# A minibinder against a Mesorhizobium lytic transglycosylase domain-containing protein

The target sequence, from a Mesorhizobium sp. lytic transglycosylase domain-containing protein and possibly just one domain of it, is: MLISSSLCLLLCAGCTTTQPPKVVVKYVTVERHIPASLIRPPPPGWSKPGGPEITADFIERGDVNETALRVCTAQIRKIAEWDRQ

The starting design, a 93-residue minibinder, is: NDEEEAISKLFEEIEKELYSLYEEFKEAIEKSDDDDEKYKLVLELGELLVDKIREFAKEVDKSDDKYSEKNIEQLQILYRLRNDFVVELYLLN

This is the structural model for those sequences.
């Protein structure tokens, strides 16, 4: 009983002096995925078999391509806004 | 003249139809819960509006005084409406 207690104190004295705990910094890569709604094909450009034939076709080509450009531009702006979050 | 009056009346009818299609698609887009369906509706509207404007363009091209300053302005008005309707509905989503 007493011999056991003395031996325990000697062992505890050696064990109680410890180094400070190590701080481990772990970096976790977090991936962001663009919402599927922002990675859609742009609207198709103007297309007519045989190309433009009447004056109205040239006006239509301008409008259809402008509309496609405006939608594509808006889509890119939404992607940029998402990326800034 | 009678031809000019008929073309102007057709212009007003086509313009009304563009607004009607826009309102119908706007309502359908607002009711949808699916972003892919909304985008498909925007593209479909764009195609339907072109089809309507081509009805007017065909009658202008058949006329004796086709592509007068007035008829060109009328075409430009219709295509501008299409442009603004399609972009507006895209931006609302």
């Amino acid at each position: 009983m007493l011999i056991s207690s003395s031996l325990c104190l000697l062992l505890c004295a050696g064990c109680t002096t410890t180094q400070p705990p190590k701080v481990v910094v772990k970096y976790v890569t977090v991936e962001r995925h663009i919402p599927a709604s922002l990675i859609r094909p742009p609207p198709p450009g103007w297309s007519k078999p045989g190309g433009p034939e009447i004056t109205a076709d040239f006006i239509e080509r301008g409008d259809v391509n402008e509309t496609a450009l405006r939608v594509c531009t808006a889509q890119i702006r939404k992607i940029a806004e998402w990326d800034r979050q | 003249n009678d031809e000019e009056e008929a073309i102007s009346k057709l212009f007003e009818e086509i313009e009304k139809e563009l607004y009607s299609l826009y309102e119908e698609f706007k309502e359908a887009i607002e009711k949808s819960d699916d972003d892919d369906e909304k985008y498909k509706l925007v593209l479909e509207l764009g195609e339907l509006l072109v089809d309507k404007i081509r009805e007017f363009a065909k009658e202008v091209d058949k006329s004796d005084d086709k592509y007068s300053e007035k008829n060109i302005e009328q075409l430009q008005i219709l295509y501008r409406l299409r442009n603004d309707f399609v972009v507006e509905l895209y931006l609302l989503n």

The site on the target joins a proline-rich loop, Arg40 to Pro44, with a helical face running from Thr55 to Lys78. That face mixes nonpolar residues (Ile59, Val64, Val71) with charged ones (Glu60, Asp63, Glu66, Arg70). The binder meets it with its second and third helices and the loop between them.

All structures here, and every verdict on whether binding strengthens, weakens or holds, come from computation rather than measurement. Mutations are always in the binder, and each variant is made from and compared with the working design, the best one so far.

## Around the proline-rich loop

The first variant is Leu43Val/Arg82Leu/Tyr90Trp/Asn93Ser. Leu43 rests on target Pro43, while Arg82 forms a salt bridge with target Asp63 and a hydrogen bond with target Thr67. Tyr90 lies against the target's Val71, Ala74 and Gln75, hydrogen-bonding to the last, and Asn93 grazes target Lys78.

Predicted affinity falls, and the variant is set aside. Trp90 reaches the target's Arg40, Pro42, Pro43 and Val71, and Ser93 hydrogen-bonds to that arginine. However, Val43 has no stable contact, Leu82 merely leans on target Thr67, and the bond to target Gln75 is gone. The losses may outweigh the gains, though no single mutation can be blamed.

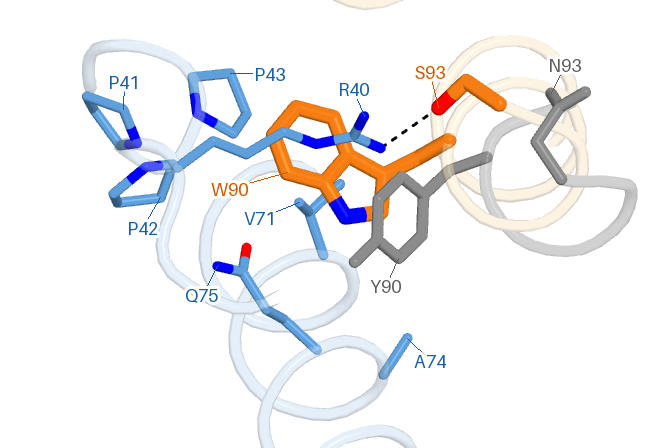
Tyr90Trp and Asn93Ser near target Arg40, Pro42, Pro43 and Val71, with old side chains gray, new ones orange and target residues blue. Each close-up shows one of several predicted models, with close polar atoms joined by dashes; the text follows the consensus of the predictions, so the two can differ.

Lys31Ala shortens a first-helix residue that has no lasting contact with the target. Predicted affinity is essentially unchanged, and the working design stays. Alanine makes no contact either, as expected of a position outside the interface.

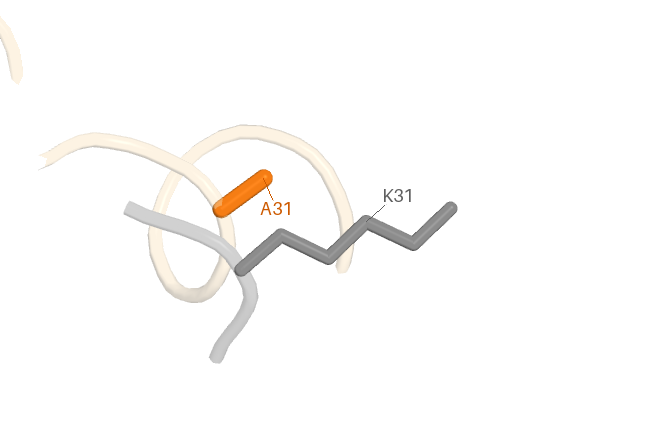
Lys31Ala, with no target residue near enough to be drawn.

Tyr39Lys replaces a ring that lies against target Arg40 and hydrogen-bonds to the backbone of target Pro41. Predicted affinity falls sharply, so tyrosine remains. Lysine still touches the arginine but loses the hydrogen bond. It probably also suffers from placing a positive charge beside another, where an aromatic ring is a natural partner.

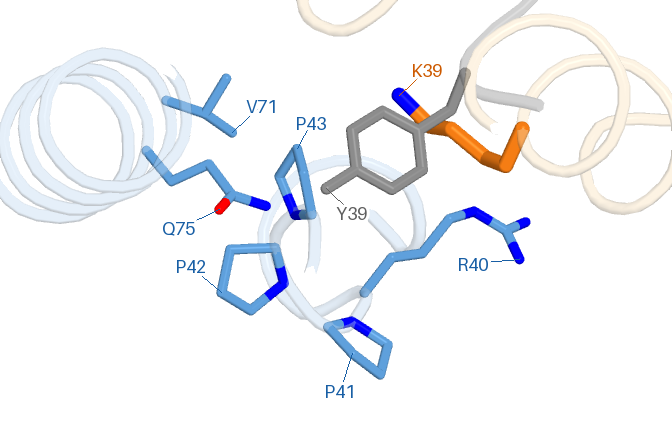
Tyr39Lys beside target Arg40, Pro41 and Pro42.

## The charged helical face

Arg54Phe alters a residue that packs against target Glu60 and forms a salt bridge with it. The result is a steep fall in predicted affinity, and the mutation is dropped. The complex can no longer be modelled with confidence, so new contacts cannot be described. Phenylalanine offers a carboxylate no countercharge, a likely cause.

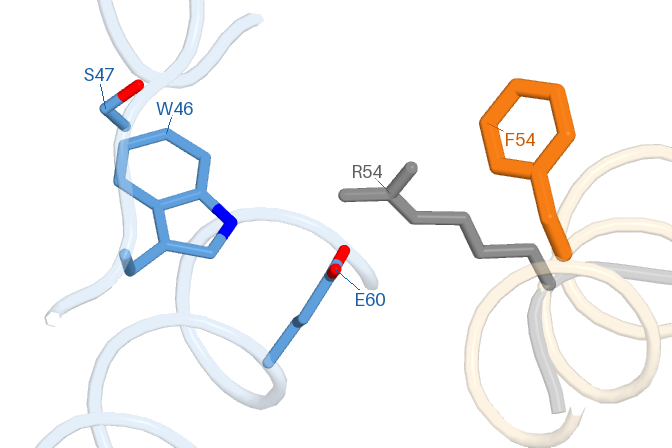
Arg54Phe with target Trp46, Ser47 and Glu60.

Val87Ile adds a methylene group to a side chain resting on target Arg70. Predicted affinity falls, and valine is kept. Isoleucine touches target Thr67 as well as Arg70, but binder Asn83 loses its hydrogen bond to target Glu66, and binder Tyr67 loses hold of target Ala56. The local gain may come with a shift in how the binder sits.

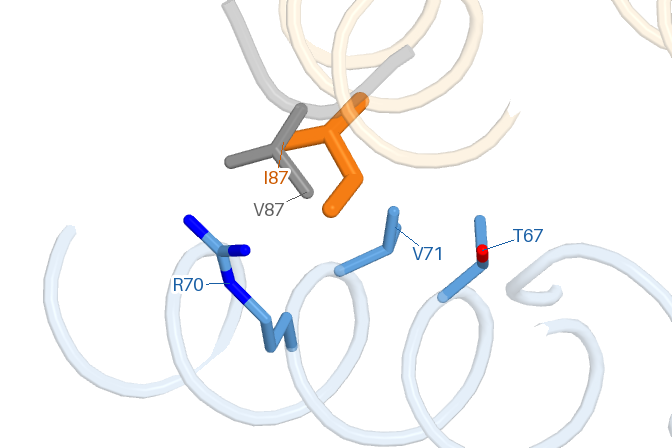
Val87Ile among target Thr67, Arg70 and Val71.

## The second helix and its partners

In Asp35Ala, the original residue touches target Ser37 and uses its backbone to hydrogen-bond to target Arg40. Predicted affinity holds steady, and the change is not adopted. Alanine gives up the serine contact but keeps the backbone bond, suggesting that this side chain contributes little.

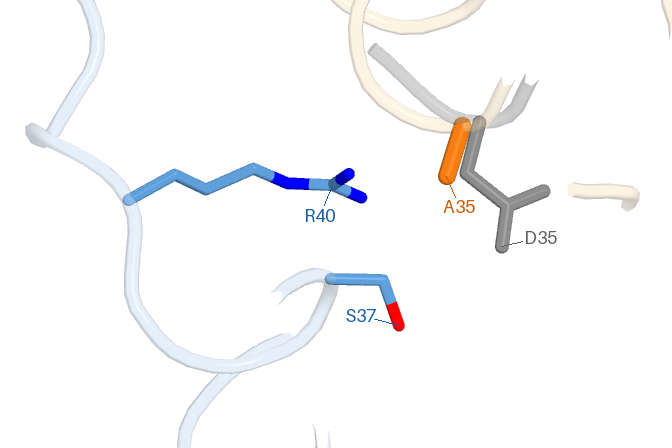
Asp35Ala next to target Ser37 and Arg40.

Leu43Tyr puts an aromatic ring where leucine meets target Pro43. Here predicted affinity falls, leaving leucine in place. Tyr43 still covers the proline, but neighboring binder Tyr39 gains a contact with target Ser37 and loses its hydrogen bond to the backbone of target Pro41. The rigid ring seems to disturb a useful neighbor.

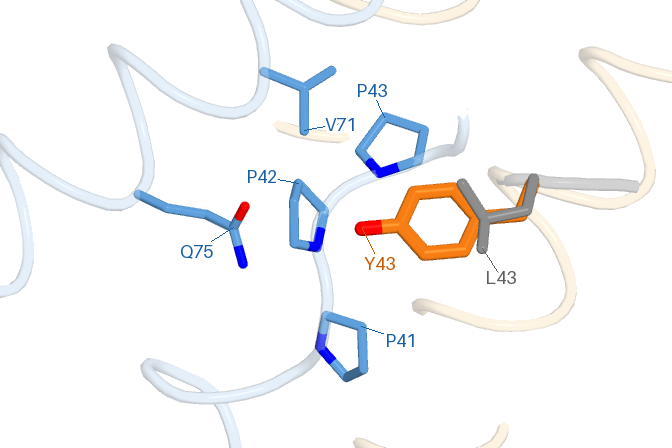
Leu43Tyr near target Pro41, Pro42 and Pro43.

Leu43Glu/Ile72Leu/Leu75Gln/Arg82Lys spans both contacting helices. Leu43 sits on target Pro43, Ile72 brushes target Ile59, Leu75 covers target Ala56 and Ile59, and Arg82 bonds to target Asp63 and Thr67. Predicted affinity falls a long way, and the variant is discarded. No reliable binding arrangement emerges. Putting polar groups in place of leucines on nonpolar surfaces is a plausible cause, but the mutations are not separated.

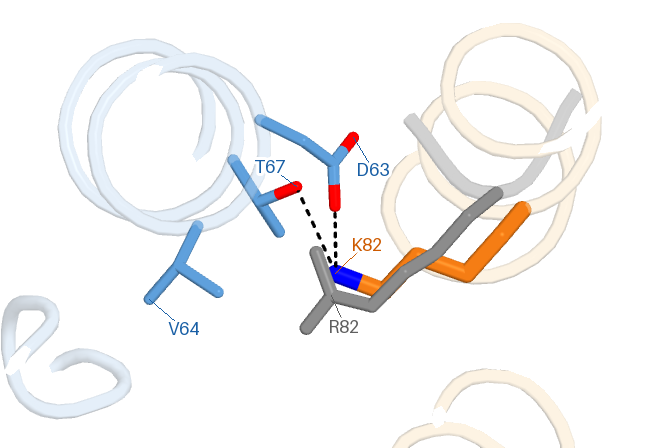
Arg82Lys with target Asp63, Val64 and Thr67.

## The connecting loop and the nonpolar surfaces

Tyr67Asp lies in the binder's connecting loop, where tyrosine packs against target Thr55 and Ala56 and hydrogen-bonds to the latter's backbone. Predicted affinity rises, and this becomes the working design. Asp67 hydrogen-bonds to target Thr55, while binder Gln76 now settles against target Ile59. A short hydrogen-bond acceptor may suit the start of this target helix better than a bulky ring, letting the binder's third helix sit closer.

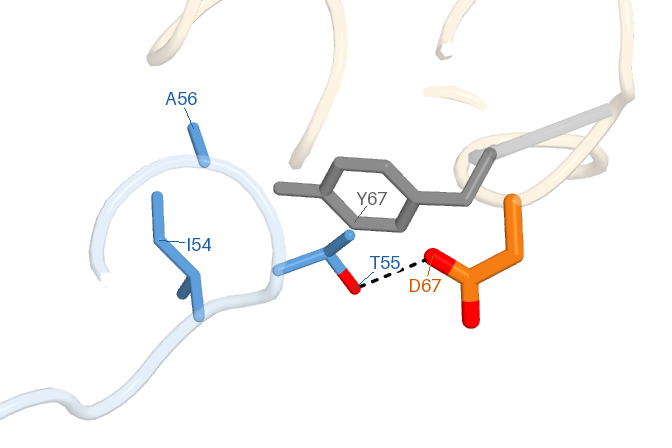
Tyr67Asp beside target Ile54, Thr55 and Ala56.

The next variant is Leu43Met/Leu45Val/Val50Leu/Tyr90Trp. Leu43 contacts target Pro43, Leu45 has no regular partner, and Val50 only skims target Glu60 and Val64. Tyr90 meets the target's Val71, Ala74 and Gln75, with a hydrogen bond to the glutamine.

With these mutations predicted affinity rises, and all are carried forward. Met43 keeps the proline contact, Val45 stays clear of the target, and Leu50 packs against target Glu60. Trp90 spans the target's Pro42, Pro43, Val71 and Gln75, keeps the glutamine hydrogen bond, and bonds through its backbone to target Lys78. Binder Arg82 loses its polar contacts, and binder Arg80 now pairs with target Asp63.

Prolines stack well against aromatic rings, so an indole bridging loop and helix is an attractive explanation. Yet Tyr90Trp also appears in the first variant, whose predicted affinity falls, and credit belongs only to the combination.

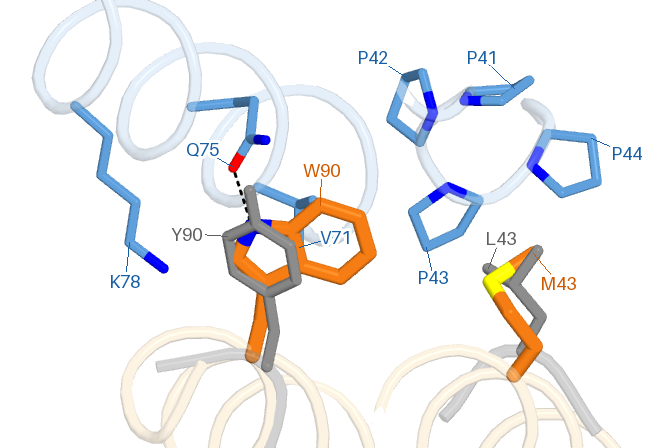
Tyr90Trp and Leu43Met with target Pro42, Pro43, Val71, Gln75 and Lys78.

Gln76Met changes the residue now lying on target Ile59. Predicted affinity barely moves, and glutamine stays. Methionine makes the same contact, so greater hydrophobicity apparently adds little here.

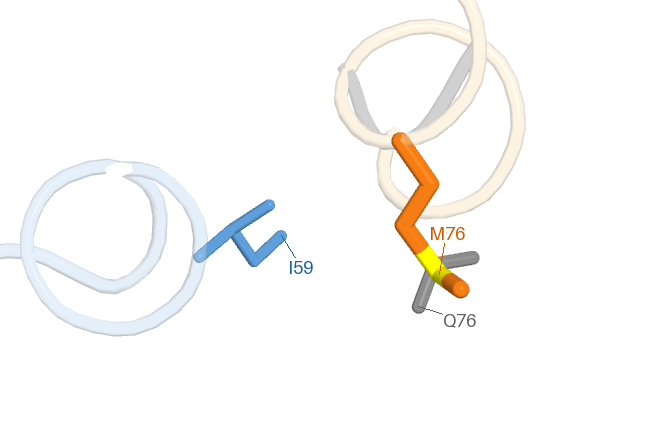
Gln76Met against target Ile59.

## Along the target helix

Arg54Phe is now tried in the current working design, where the arginine still forms its salt bridge with target Glu60. Once more predicted affinity falls steeply, and arginine is retained. Phe54 finds no stable partner, and binder Trp90 loses its hydrogen bond to target Gln75. The same result in both backgrounds suggests that this charge pair anchors the interface.

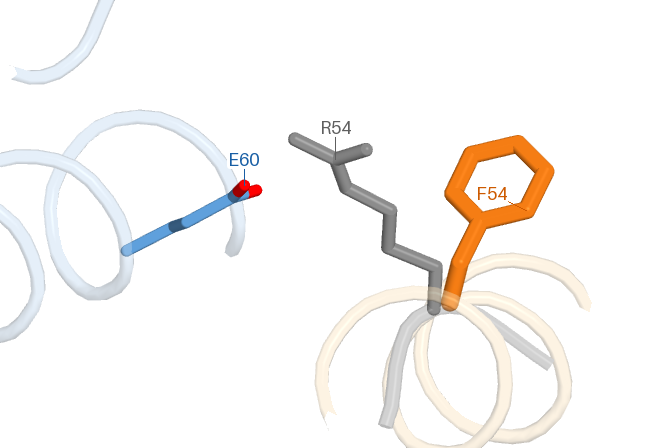
Arg54Phe opposite target Glu60.

Val87Tyr places a ring where valine touches target Arg70. Predicted affinity stays about level, and the working design is unchanged. Tyrosine rests on the same arginine without gaining another partner. Since this larger residue is tolerated, size alone is unlikely to explain the isoleucine result, although the backgrounds differ.

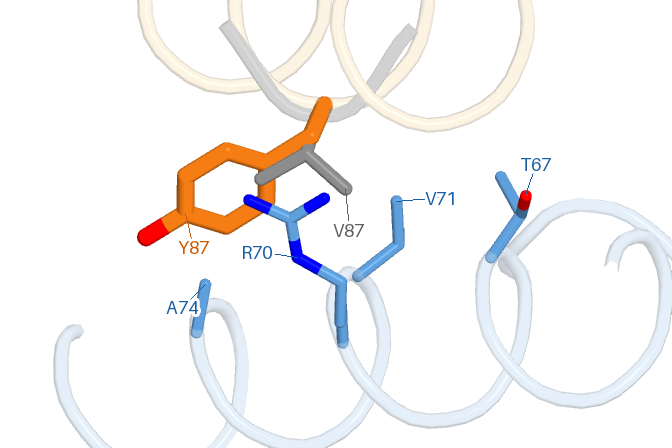
Val87Tyr near target Thr67, Arg70, Val71 and Ala74.

In Asp36Gln/Leu50Gln/Gln76Leu/Asn83Tyr, all the original residues contact the target. Asp36 forms a salt bridge with target Arg40, Leu50 lies on target Glu60, and Gln76 on target Ile59. Asn83 hydrogen-bonds to the target's Asp63, Glu66, Thr67 and Arg70.

Predicted affinity falls, and none is kept. Gln50 adds a hydrogen bond to target Glu60 and Leu76 preserves its contact, but Gln36 loses the salt bridge. Tyr83 only packs against target Glu66 and Thr67, and binder Asp84 parts from target Arg70. The thinning of this polar network probably matters, though each mutation's share is unknown.

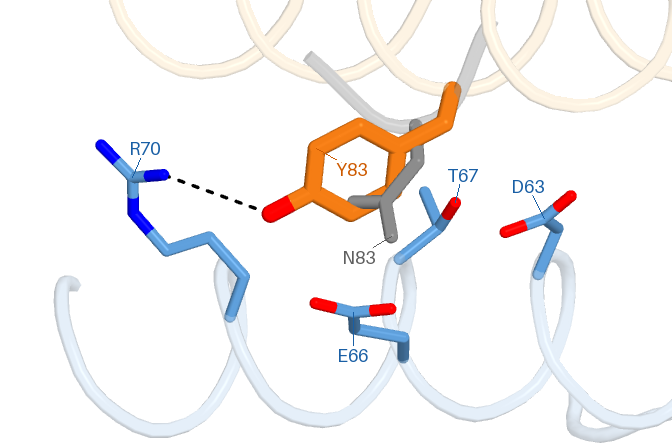
Asn83Tyr among target Asp63, Glu66, Thr67 and Arg70.

Ala57Ser adds a hydroxyl to a residue that just brushes target Ala56. A fall in predicted affinity follows, so alanine remains. Serine's contact is equally faint, while the binder's Asp61, Arg80 and Asn83 lose contacts with the target's Ile54, Asp63 and Thr67, respectively. The local contact does not explain this, although serine's lower helix propensity could play a part.

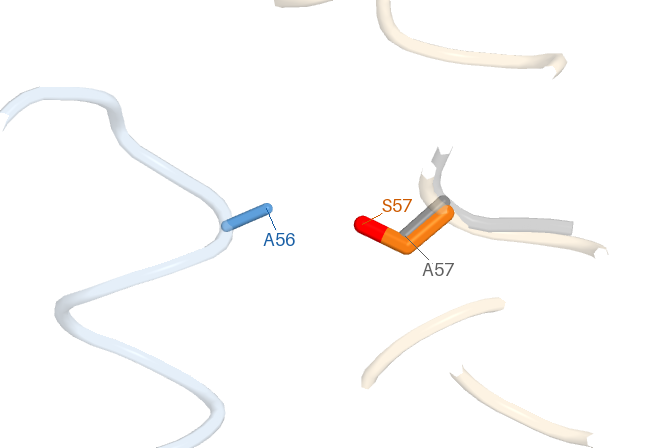
Ala57Ser near target Ala56.

Arg80Ala removes a side chain that forms salt bridges with target Asp63 and Glu66 but also lies close to the positive target Arg70. Predicted affinity is much the same, and the mutation is not taken up. Alanine hardly reaches target Asp63. Attraction and repulsion may have roughly cancelled, which shows why a salt bridge should be judged with its surroundings.

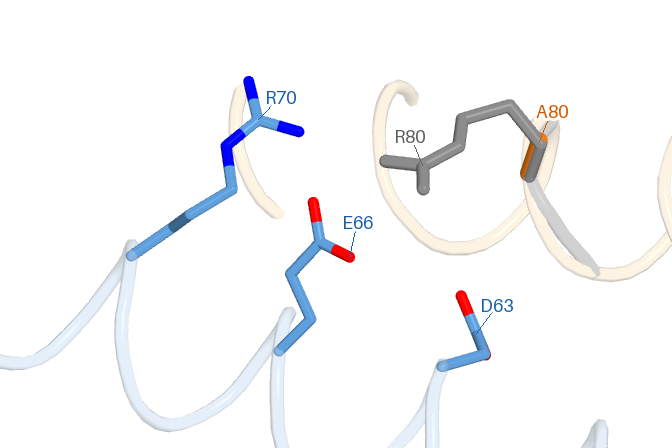
Arg80Ala facing target Asp63, Glu66 and Arg70.

Arg82Tyr concerns a residue that by now only grazes target Val64 and Thr67. Predicted affinity rises, and the variant becomes the working design. Tyr82 packs against both residues, and binder Asn83 gains packing with target Asp63. The ring likely covers the valine and the threonine's methyl group better than an arginine that had already lost its salt bridge.

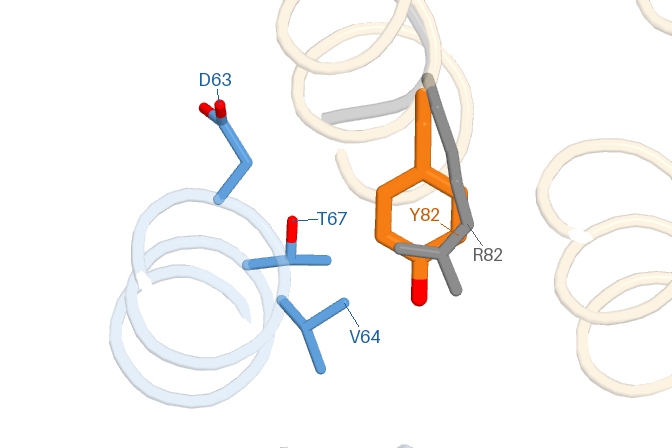
Arg82Tyr beside target Asp63, Val64 and Thr67.

## The whole interface

The best design overall carries Leu43Met/Leu45Val/Val50Leu/Tyr67Asp/Arg82Tyr/Tyr90Trp. Its predicted affinity is far above that of the starting design, and its interface is modelled with confidence.

Its sequence is: NDEEEAISKLFEEIEKELYSLYEEFKEAIEKSDDDDEKYKLVMEVGELLLDKIREFAKEVDKSDDKDSEKNIEQLQILYRLYNDFVVELWLLN

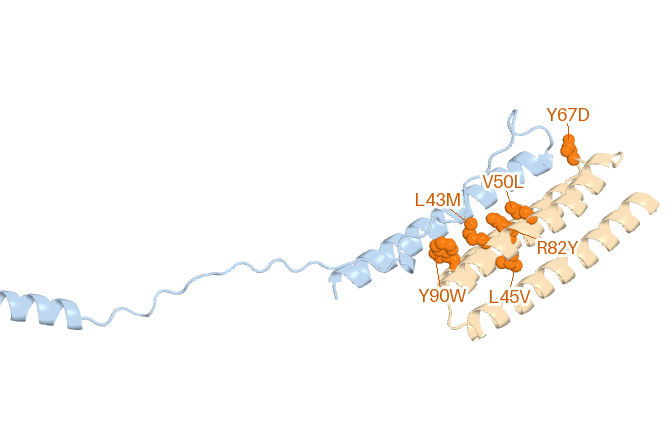
The final complex, with the target pale blue, the binder pale orange and side chains that differ from the start as orange spheres.

The predictions most clearly favor keeping binder Arg54 opposite target Glu60, and binder Tyr39 against target Arg40 and the Pro41 backbone. They also favor a short acceptor, aspartate, at binder position 67 for target Thr55, and tyrosine at position 82 over target Val64 and Thr67.

With support only from combined mutations, they favor methionine or leucine at binder position 43 on the target's prolines, alongside Trp90 and Leu50. The same caution applies to keeping binder Leu75 on target Ile59, Asp36 paired with target Arg40, and the small amide of Asn83 amid the target's charged residues.

Binder positions 31, 35, 76 and 80 appear tolerant of the substitutions tried. The predictions argue against phenylalanine at 54, lysine at 39, tyrosine at 43, isoleucine at 87 and serine at 57. More broadly, they favor covering the target's nonpolar patches in ways that leave the neighboring hydrogen bonds and the Glu60 salt bridge intact.